The target was a YolD-like protein, or possibly one domain of it. The site combined a helical surface with neighboring strands and a short loop, and offered both hydrophobic and charged side chains.

Target sequence: MAKAKVAKRPTRDEFELEELGNQLVDAKNEDSEILLTVWGRSEQVRGVIVNMDSRTRLVHVQDAEVLNKVPFMDIMRVDYPRD

The binder was an antibody Fv, with the starting sequences: VH: EVKLLESGGGLVQPGGSQKLSCAASGFKSTIQLMSWVRQAPGKGLEWIGEIFVLLQTYNYTPSLKDKFIISRDNAKNTLYLQMSKVRSEDTALYYCARLEDNAMAYWGQGTTLTVSS VL: DIVMTQAAFSNPVTLGTSASISCRSSKSVLDSDGNYLFYWYLQKPGQSPQLLIYQLKNRASGVPDRFSSSGSGTDFTLRISRVEAEDVGVYYCAQLLGSTYTFGGGTKLEIK

Here is the predicted structure of the unmutated complex.
Amino acid sequence: MAKAKVAKRPTRDEFELEELGNQLVDAKNEDSEILLTVWGRSEQVRGVIVNMDSRTRLVHVQDAEVLNKVPFMDIMRVDYPRD
Amino acid sequence: EVKLLESGGGLVQPGGSQKLSCAASGFKSTIQLMSWVRQAPGKGLEWIGEIFVLLQTYNYTPSLKDKFIISRDNAKNTLYLQMSKVRSEDTALYYCARLEDNAMAYWGQGTTLTVSS
Amino acid sequence: DIVMTQAAFSNPVTLGTSASISCRSSKSVLDSDGNYLFYWYLQKPGQSPQLLIYQLKNRASGVPDRFSSSGSGTDFTLRISRVEAEDVGVYYCAQLLGSTYTFGGGTKLEIK
Repeated sequence: MAKAKVAKRPTRDEFELEELGNQLVDAKNEDSEILLTVWGRSEQVRGVIVNMDSRTRLVHVQDAEVLNKVPFMDIMRVDYPRD
Repeated sequence: EVKLLESGGGLVQPGGSQKLSCAASGFKSTIQLMSWVRQAPGKGLEWIGEIFVLLQTYNYTPSLKDKFIISRDNAKNTLYLQMSKVRSEDTALYYCARLEDNAMAYWGQGTTLTVSS
Repeated sequence: DIVMTQAAFSNPVTLGTSASISCRSSKSVLDSDGNYLFYWYLQKPGQSPQLLIYQLKNRASGVPDRFSSSGSGTDFTLRISRVEAEDVGVYYCAQLLGSTYTFGGGTKLEIK
């Protein structure tokens, strides 16, 4: 068996981070349901953004009764559900 | 080397407006939490508010939020503090600061606003 | 809002002796994770504030180990052993558990 490699979160430049921020802000303003790909998690985080906290840099995603607090820097990709 | 440089202070008449600047160098302010803090003559520190540009989120001291607007120019790596309807009690030394782990780890030299009576 | 209270002056100290600076909060500054969101800053004469202590007990980079901070509940103390001339200034406590940062009024440390 090959040794498991220890992965680091990819470094993103300012432009990439600004695009990510714009996507999150747009999704929050539209109350859109989203799917977040999160570094270090095998499953996507689904829901609606109900808050984004500048102090903690956490994005609060509500899915029915479940509130997920996701660090902004761990969000790799924002998708929209196609259903 | 992280540096913060405030400017735009000076003498202002009561009821006037003023815009202070905080030029940042040695880092990109868009990925940092930044604050404005003021210090009236002979007084302590008063937090005004903060910005995290990437999430377009702002917080302010509630009593100041109608008077002060924080903004920025990403191309210039510069933060601004827009003040309106200034009064004599707004006379102070105004600092900007960069937060790390929710502590104000880096401070500028400050710029002085004087509101004449 | 959480009010932070400090005496305006400490007793003047002799160089090489210890000093203590007290701060009291009007409410707990302990977050749900068990962290104290409590800080100490120093403003030396004619200078900008500088971070000394973060999250109650941790010294900022470059701060000598003769500075230590302790507290429980709503009472906090900064201790400075072997006070040196460069320790002169105003010491501010601060908290950020709420949505606003609040500072104490500052305590001036003077050398005899």

Residues are numbered sequentially along each chain. Binder residues are marked VH or VL, and the others belong to the target. All structures were modelled, and every outcome reflects a prediction about the interface rather than a measured affinity.

In the starting model, CDR-H2 lay against target L17, E18, N22, V25 and F72 in the helices, M52 and R57 in the strands, and S54 in the loop. CDR-H1 reached E14, while residues from both VH and VL surrounded the loop's R55. Each mutant was compared with the parent sequence, meaning the best design up to that point.

The first mutant, VH L55→N in CDR-H2, was predicted to bind far more weakly. The leucine had rested on target M52 and F72, and with asparagine the model could not place the antibody reliably. The two residues are similar in size, so the likely problem was a polar amide facing a hydrophobic patch. The leucine stayed.

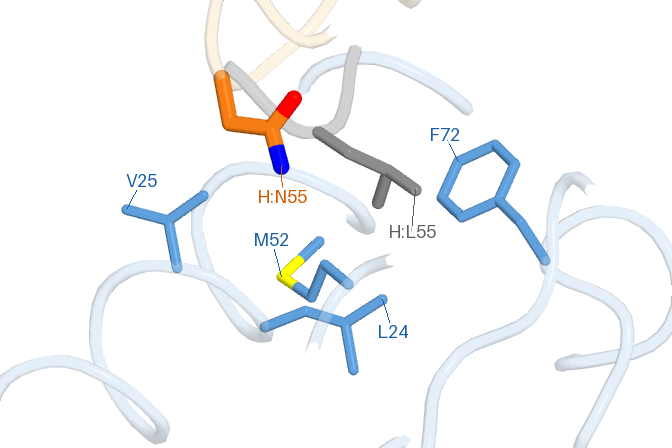
VH L55→N is shown near target L24, V25, M52 and F72, with the old side chain gray, the new one orange and target residues blue. The close-ups each come from a single predicted structure, whose polar contacts are dashed; the discussion ignores those that don't recur across predictions.

VH Q32→W, in CDR-H1, left predicted affinity about where it was. Glutamine had only grazed target R57, and the much larger tryptophan did the same. Nearby, VH T57 gained a hydrogen bond to S54 but left M52, and VH F52 came away from R57. The change was not kept.

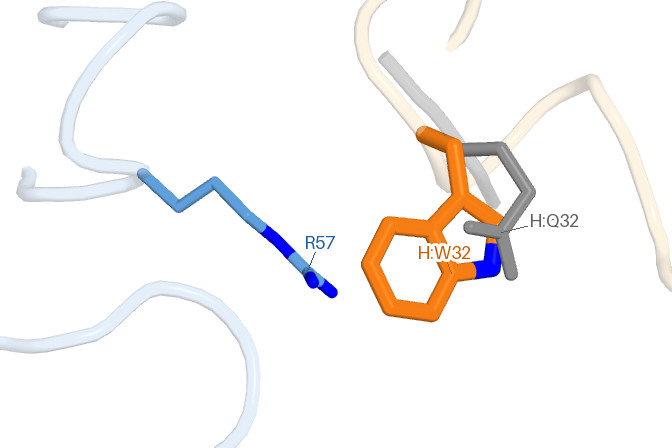
VH Q32→W is shown beside target R57.

With VH E50→S in CDR-H2, predicted affinity fell. The glutamate had hydrogen-bonded to target S54 and lain against R55, forming a salt bridge with it. Serine is shorter and uncharged, and this mutant had no dependable modelled complex. Loss of the arginine's charge partner was a plausible cause, and the parent sequence was retained.

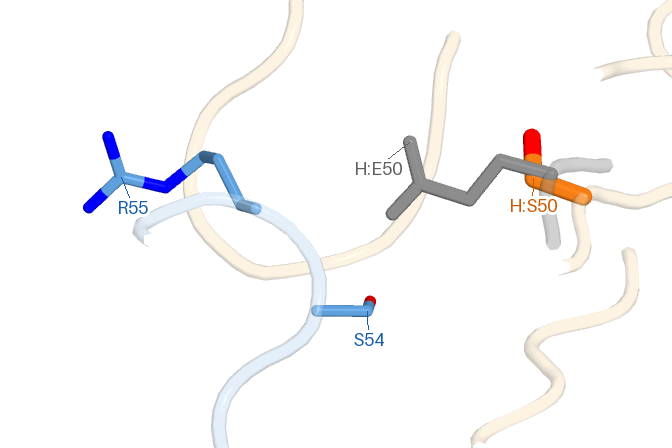
VH E50→S is shown with target S54 and R55.

VH L55→F, in CDR-H2, was predicted to bind much more tightly. Phenylalanine kept the leucine's contacts with target M52 and F72 and extended to D53, S54, R57 and V59. VH Q32 also gained a hydrogen bond to R57, while VH T57 lost its packing on M52. Taken with the asparagine result, this suggested a hydrophobic recess that leucine had only partly filled and that suited a flat aromatic ring. This mutant became the parent sequence.

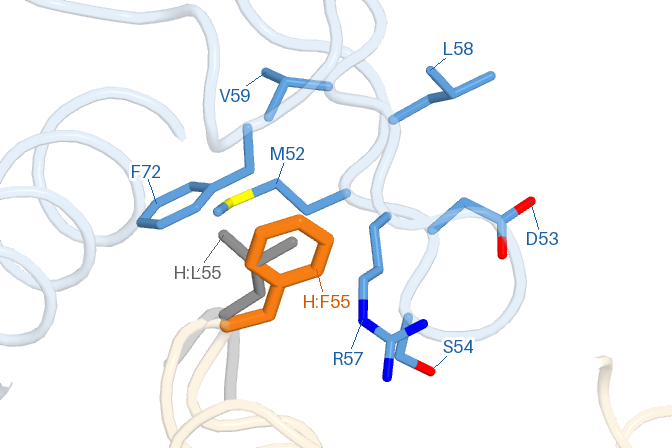
VH L55→F is shown among target M52, D53, S54, R57, L58, V59 and F72.

The calculation was indifferent to VL T100→I in CDR-L3. Threonine had made no lasting contact with the target, and isoleucine only brushed R55, while VH L33 lost its packing on that arginine. The position appeared too peripheral for added hydrophobicity to help, and the change was dropped.

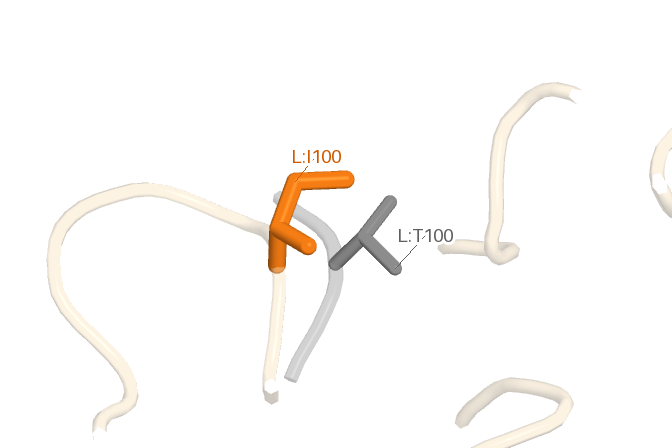
VL T100→I is shown with no target residue close enough to be drawn.

Next door in CDR-L3, VL S99→N was predicted to bind about as well as the parent sequence. Both residues hydrogen-bonded to target R55 through the backbone, which probably explains why the side chain mattered little. VH L33 again slipped off R55. The serine was retained.

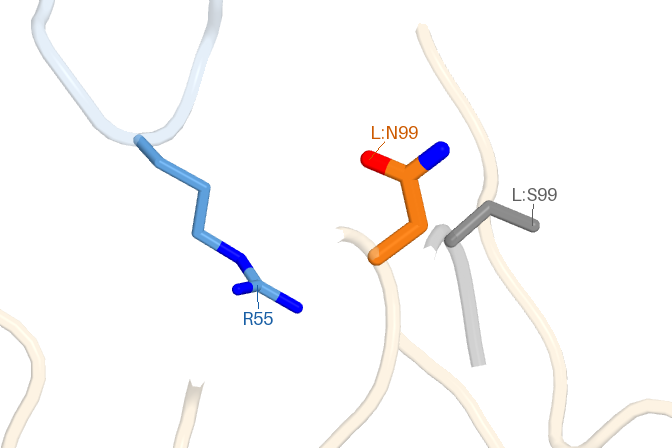
VL S99→N is shown beside target R55.

VH I31→N, in CDR-H1, was predicted to boost binding. Isoleucine and asparagine made the same backbone hydrogen bond to target R57, and nothing else in the contacts changed, so they did not explain the gain. A polar side chain may have suited a partly exposed position better, or favored the loop's bound shape. The change joined VH F55 in the parent sequence.

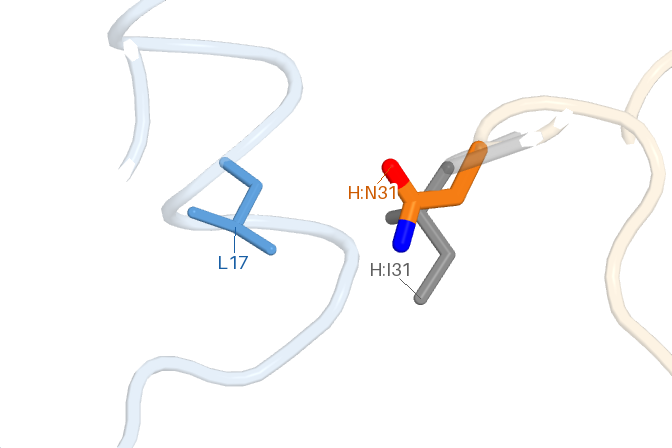
VH I31→N is shown near target L17.

The CDR-H1 change VH L33→K was strongly disfavored by the calculation. Leucine had packed against target R55, whereas lysine made only glancing contact with S54, R55 and R57. R55 lost its salt bridge to VH E50, its packing with VL L96 and its backbone hydrogen bond from VL G98, and instead met VL D31 in a salt bridge and packed on VL L37. A positive charge beside the arginine probably pushed it out of place, and the new partners evidently did not compensate. The leucine was kept.

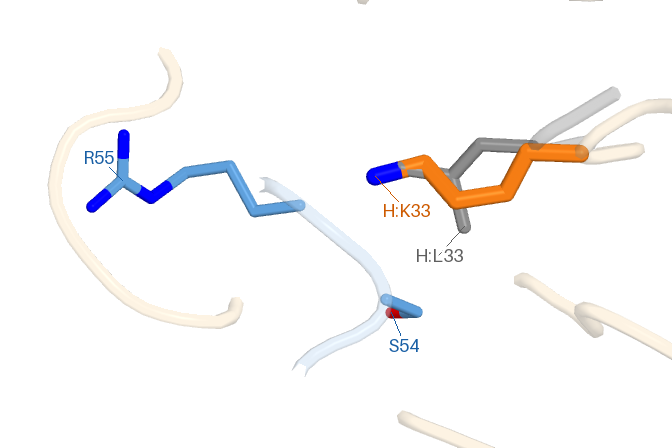
VH L33→K is shown with target S54 and R55.

Predicted affinity fell sharply with VH Q56→Y in CDR-H2. Glutamine had hydrogen-bonded to target N22 and packed on V25. Tyrosine preserved both interactions and added packing on N22, and VH T57 settled against S54, so the contacts gave no clear reason for the loss. The rigid ring may have fitted this helical surface less comfortably than a flexible amide. The parent sequence stood.

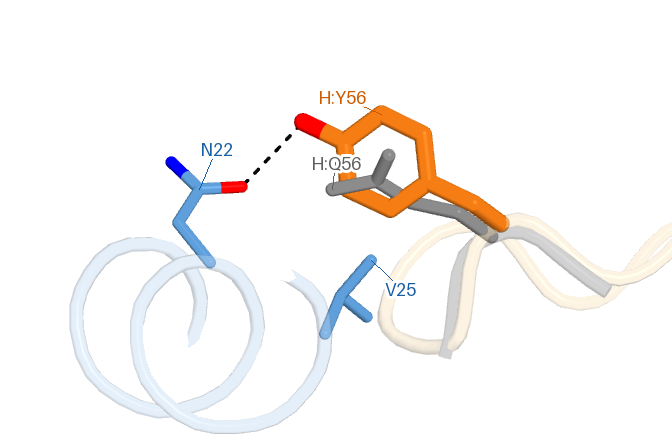
VH Q56→Y is shown against target N22 and V25.

VH K28→S, in CDR-H1, made the antibody neither more nor less likely to bind, by the model. In the parent sequence, the lysine packed on target E14 and formed a salt bridge with it. Serine kept the packing and substituted a hydrogen bond, and framework residue VH N74 gained a hydrogen bond to E18. The charge pair therefore seemed replaceable, as exposed salt bridges often are, but the change was not adopted.

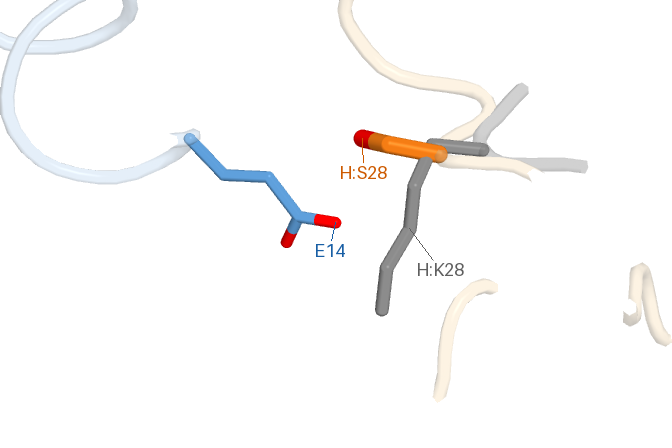
VH K28→S is shown beside target E14.

The mutant carrying VH F52→W in CDR-H2 was far less likely to bind, by the model. Phenylalanine had packed on target S54 and R57, and tryptophan spread further to M52, D53 and F72. Elsewhere, VH N31 reached F72, VH F55 reached G21, and VH E50 hydrogen-bonded to S54. However, the VH K28 salt bridge to E14 was lost, as was the packing of VH L33 on R55 and VH L54 on L17. The larger ring probably crowded the patch already occupied by VH F55 and shifted the surrounding loops. Despite its wider reach, it was rejected.

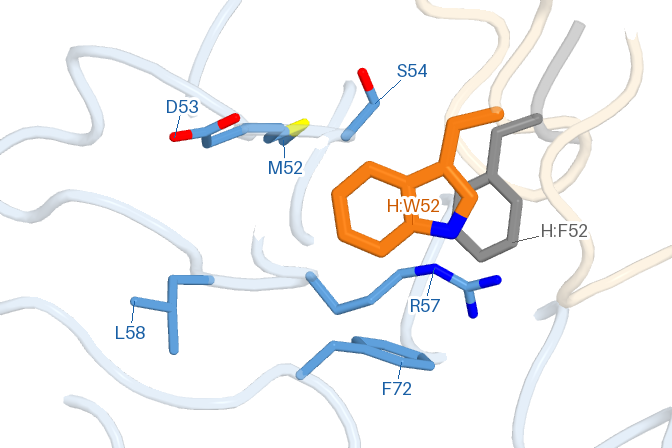
VH F52→W is shown among target M52, D53, S54, R57, L58 and F72.

VL G98→Q, in CDR-L3, had no appreciable effect on predicted binding. The backbone hydrogen bond to target R55 survived, and the new side chain added no contact. Glycine's flexibility was apparently not required here, though the parent sequence kept it.

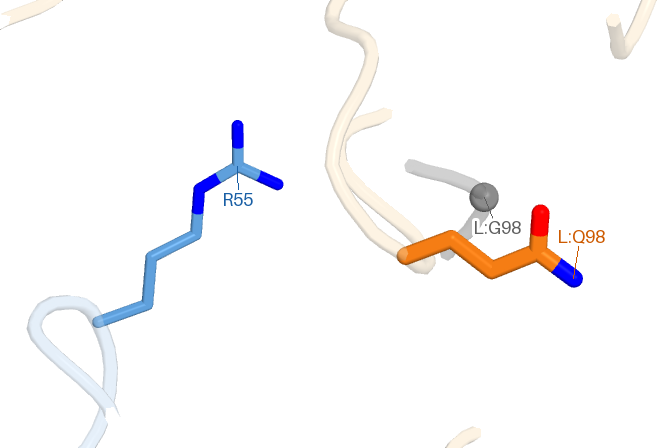
VL G98→Q is shown beside target R55.

VL S99→N was tried again, now with VH N31 present, and predicted affinity held level. This time the backbone hydrogen bond to target R55 gave way to a faint contact, VL G98 lost its own bond to R55, and VH T57 packed on S54. The unchanged outcome suggested that these CDR-L3 bonds were not decisive. The serine remained.

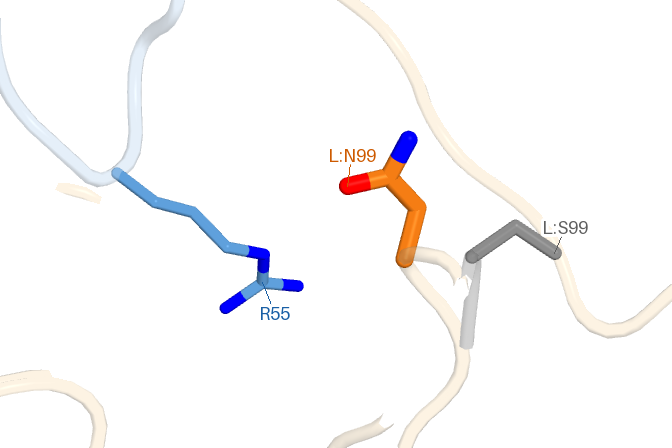
VL S99→N is shown with target R55.

The calculation neither favored nor disfavored VH T57→Y in CDR-H2. Threonine had lain just within reach of target M52 and S54. Tyrosine packed on S54, and VH N74 gained a hydrogen bond to E18. There seemed to be room for a ring, but little to gain from laying it on a small polar residue, and the change was not carried forward.

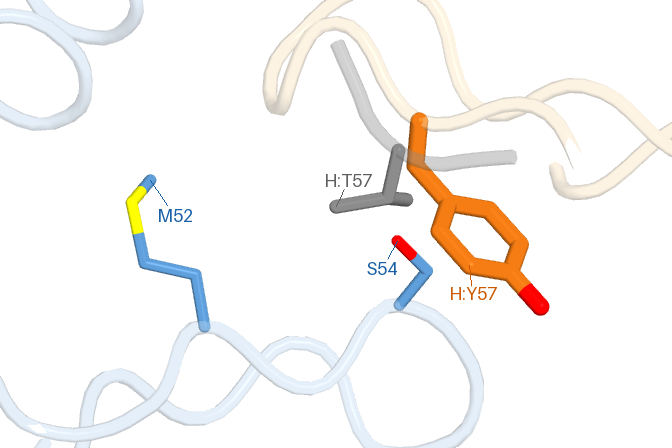
VH T57→Y is shown near target M52 and S54.

With VH Q32→V in CDR-H1, the mutant was predicted to bind much like the parent sequence. Valine, like glutamine, made only marginal contact with target R57. Since tryptophan had also been neutral, this side chain probably contributed little to the interface. The glutamine stayed.

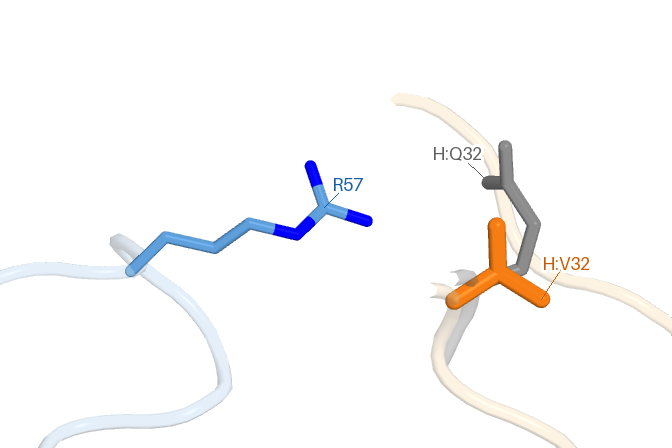
VH Q32→V is shown beside target R57.

VH F52→T, in CDR-H2, was predicted to diminish binding greatly. The phenylalanine's packing on target S54 and R57 gave way to a complex that the model could not resolve with confidence. Threonine was probably too small and polar to cover that surface. With tryptophan also strongly disfavored, the position appeared to need a close match in size, and phenylalanine was retained.

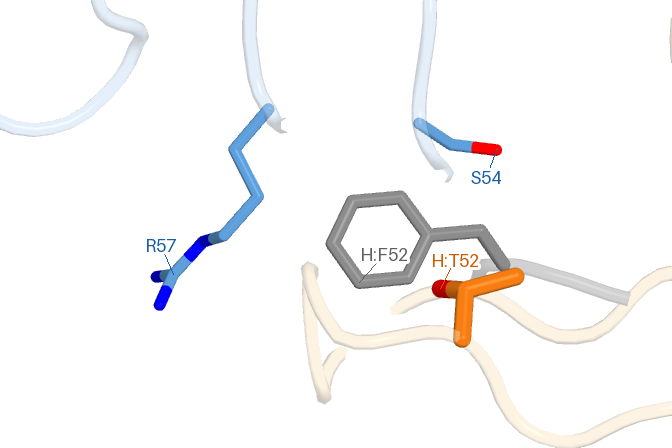
VH F52→T is shown with target S54 and R57.

VH E50→T, in CDR-H2, was predicted to bind more weakly. The salt bridge to target R55 disappeared, and threonine made no stable contact in its place. R55 also lost its packing with VH L33 and its backbone hydrogen bond from VL S99. New contacts of VL L37 with R55 and VH N74 with E18 did not offset this. As with serine, a short neutral side chain seemed unable to hold the arginine in position, so the glutamate was kept.

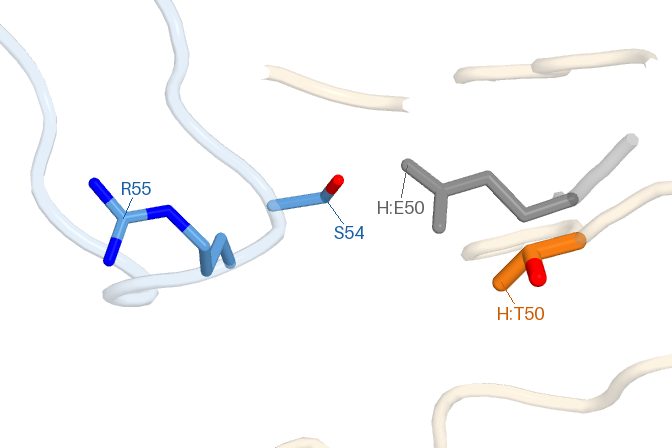
VH E50→T is shown with target S54 and R55.

The best design overall carried VH L55→F and VH I31→N. It was predicted to bind far more tightly than the starting antibody, and its interface was modelled with confidence.

Final sequences: VH: EVKLLESGGGLVQPGGSQKLSCAASGFKSTNQLMSWVRQAPGKGLEWIGEIFVLFQTYNYTPSLKDKFIISRDNAKNTLYLQMSKVRSEDTALYYCARLEDNAMAYWGQGTTLTVSS VL: DIVMTQAAFSNPVTLGTSASISCRSSKSVLDSDGNYLFYWYLQKPGQSPQLLIYQLKNRASGVPDRFSSSGSGTDFTLRISRVEAEDVGVYYCAQLLGSTYTFGGGTKLEIK

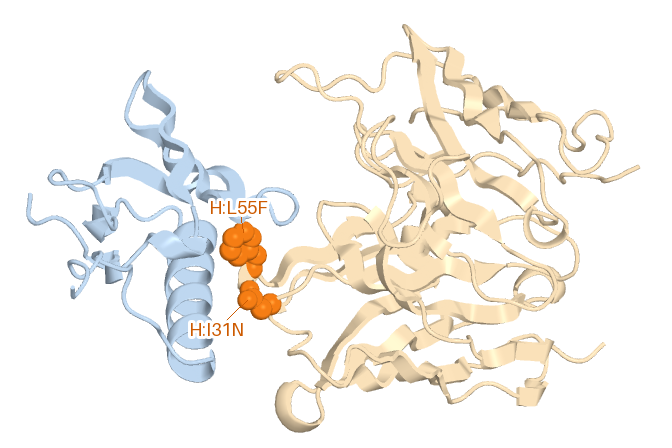
The whole final complex is shown with the target pale blue, the binder pale orange and the side chains that differ from the start as orange spheres.

For this target, the predictions favored a closely fitted hydrophobic center in CDR-H2. VH position 55 did best with phenylalanine against target M52 and F72, and VH position 52 with phenylalanine across S54 and R57. VH L54 covered L17, E18 and F72 but was never varied. Beside this center, glutamine at VH position 56 suited N22 and V25, and asparagine was preferred to isoleucine at VH position 31, for reasons the contacts left open.

The other anchor appeared to be target R55, for which the predictions favored an acidic partner at VH position 50 and a nonpolar neighbor at VH position 33. The tested changes at VH positions 28, 32 and 57 and VL positions 98, 99 and 100 made little difference.

The predictions argued against a polar residue on the M52 and F72 patch, a positive charge beside R55, and removal of that arginine's glutamate partner. They also disfavored tyrosine at VH position 56 and either tryptophan or threonine at VH position 52. Added bulk paid only at VH position 55, where it seemed to fill available space, and extra contacts alone were a poor guide to predicted affinity.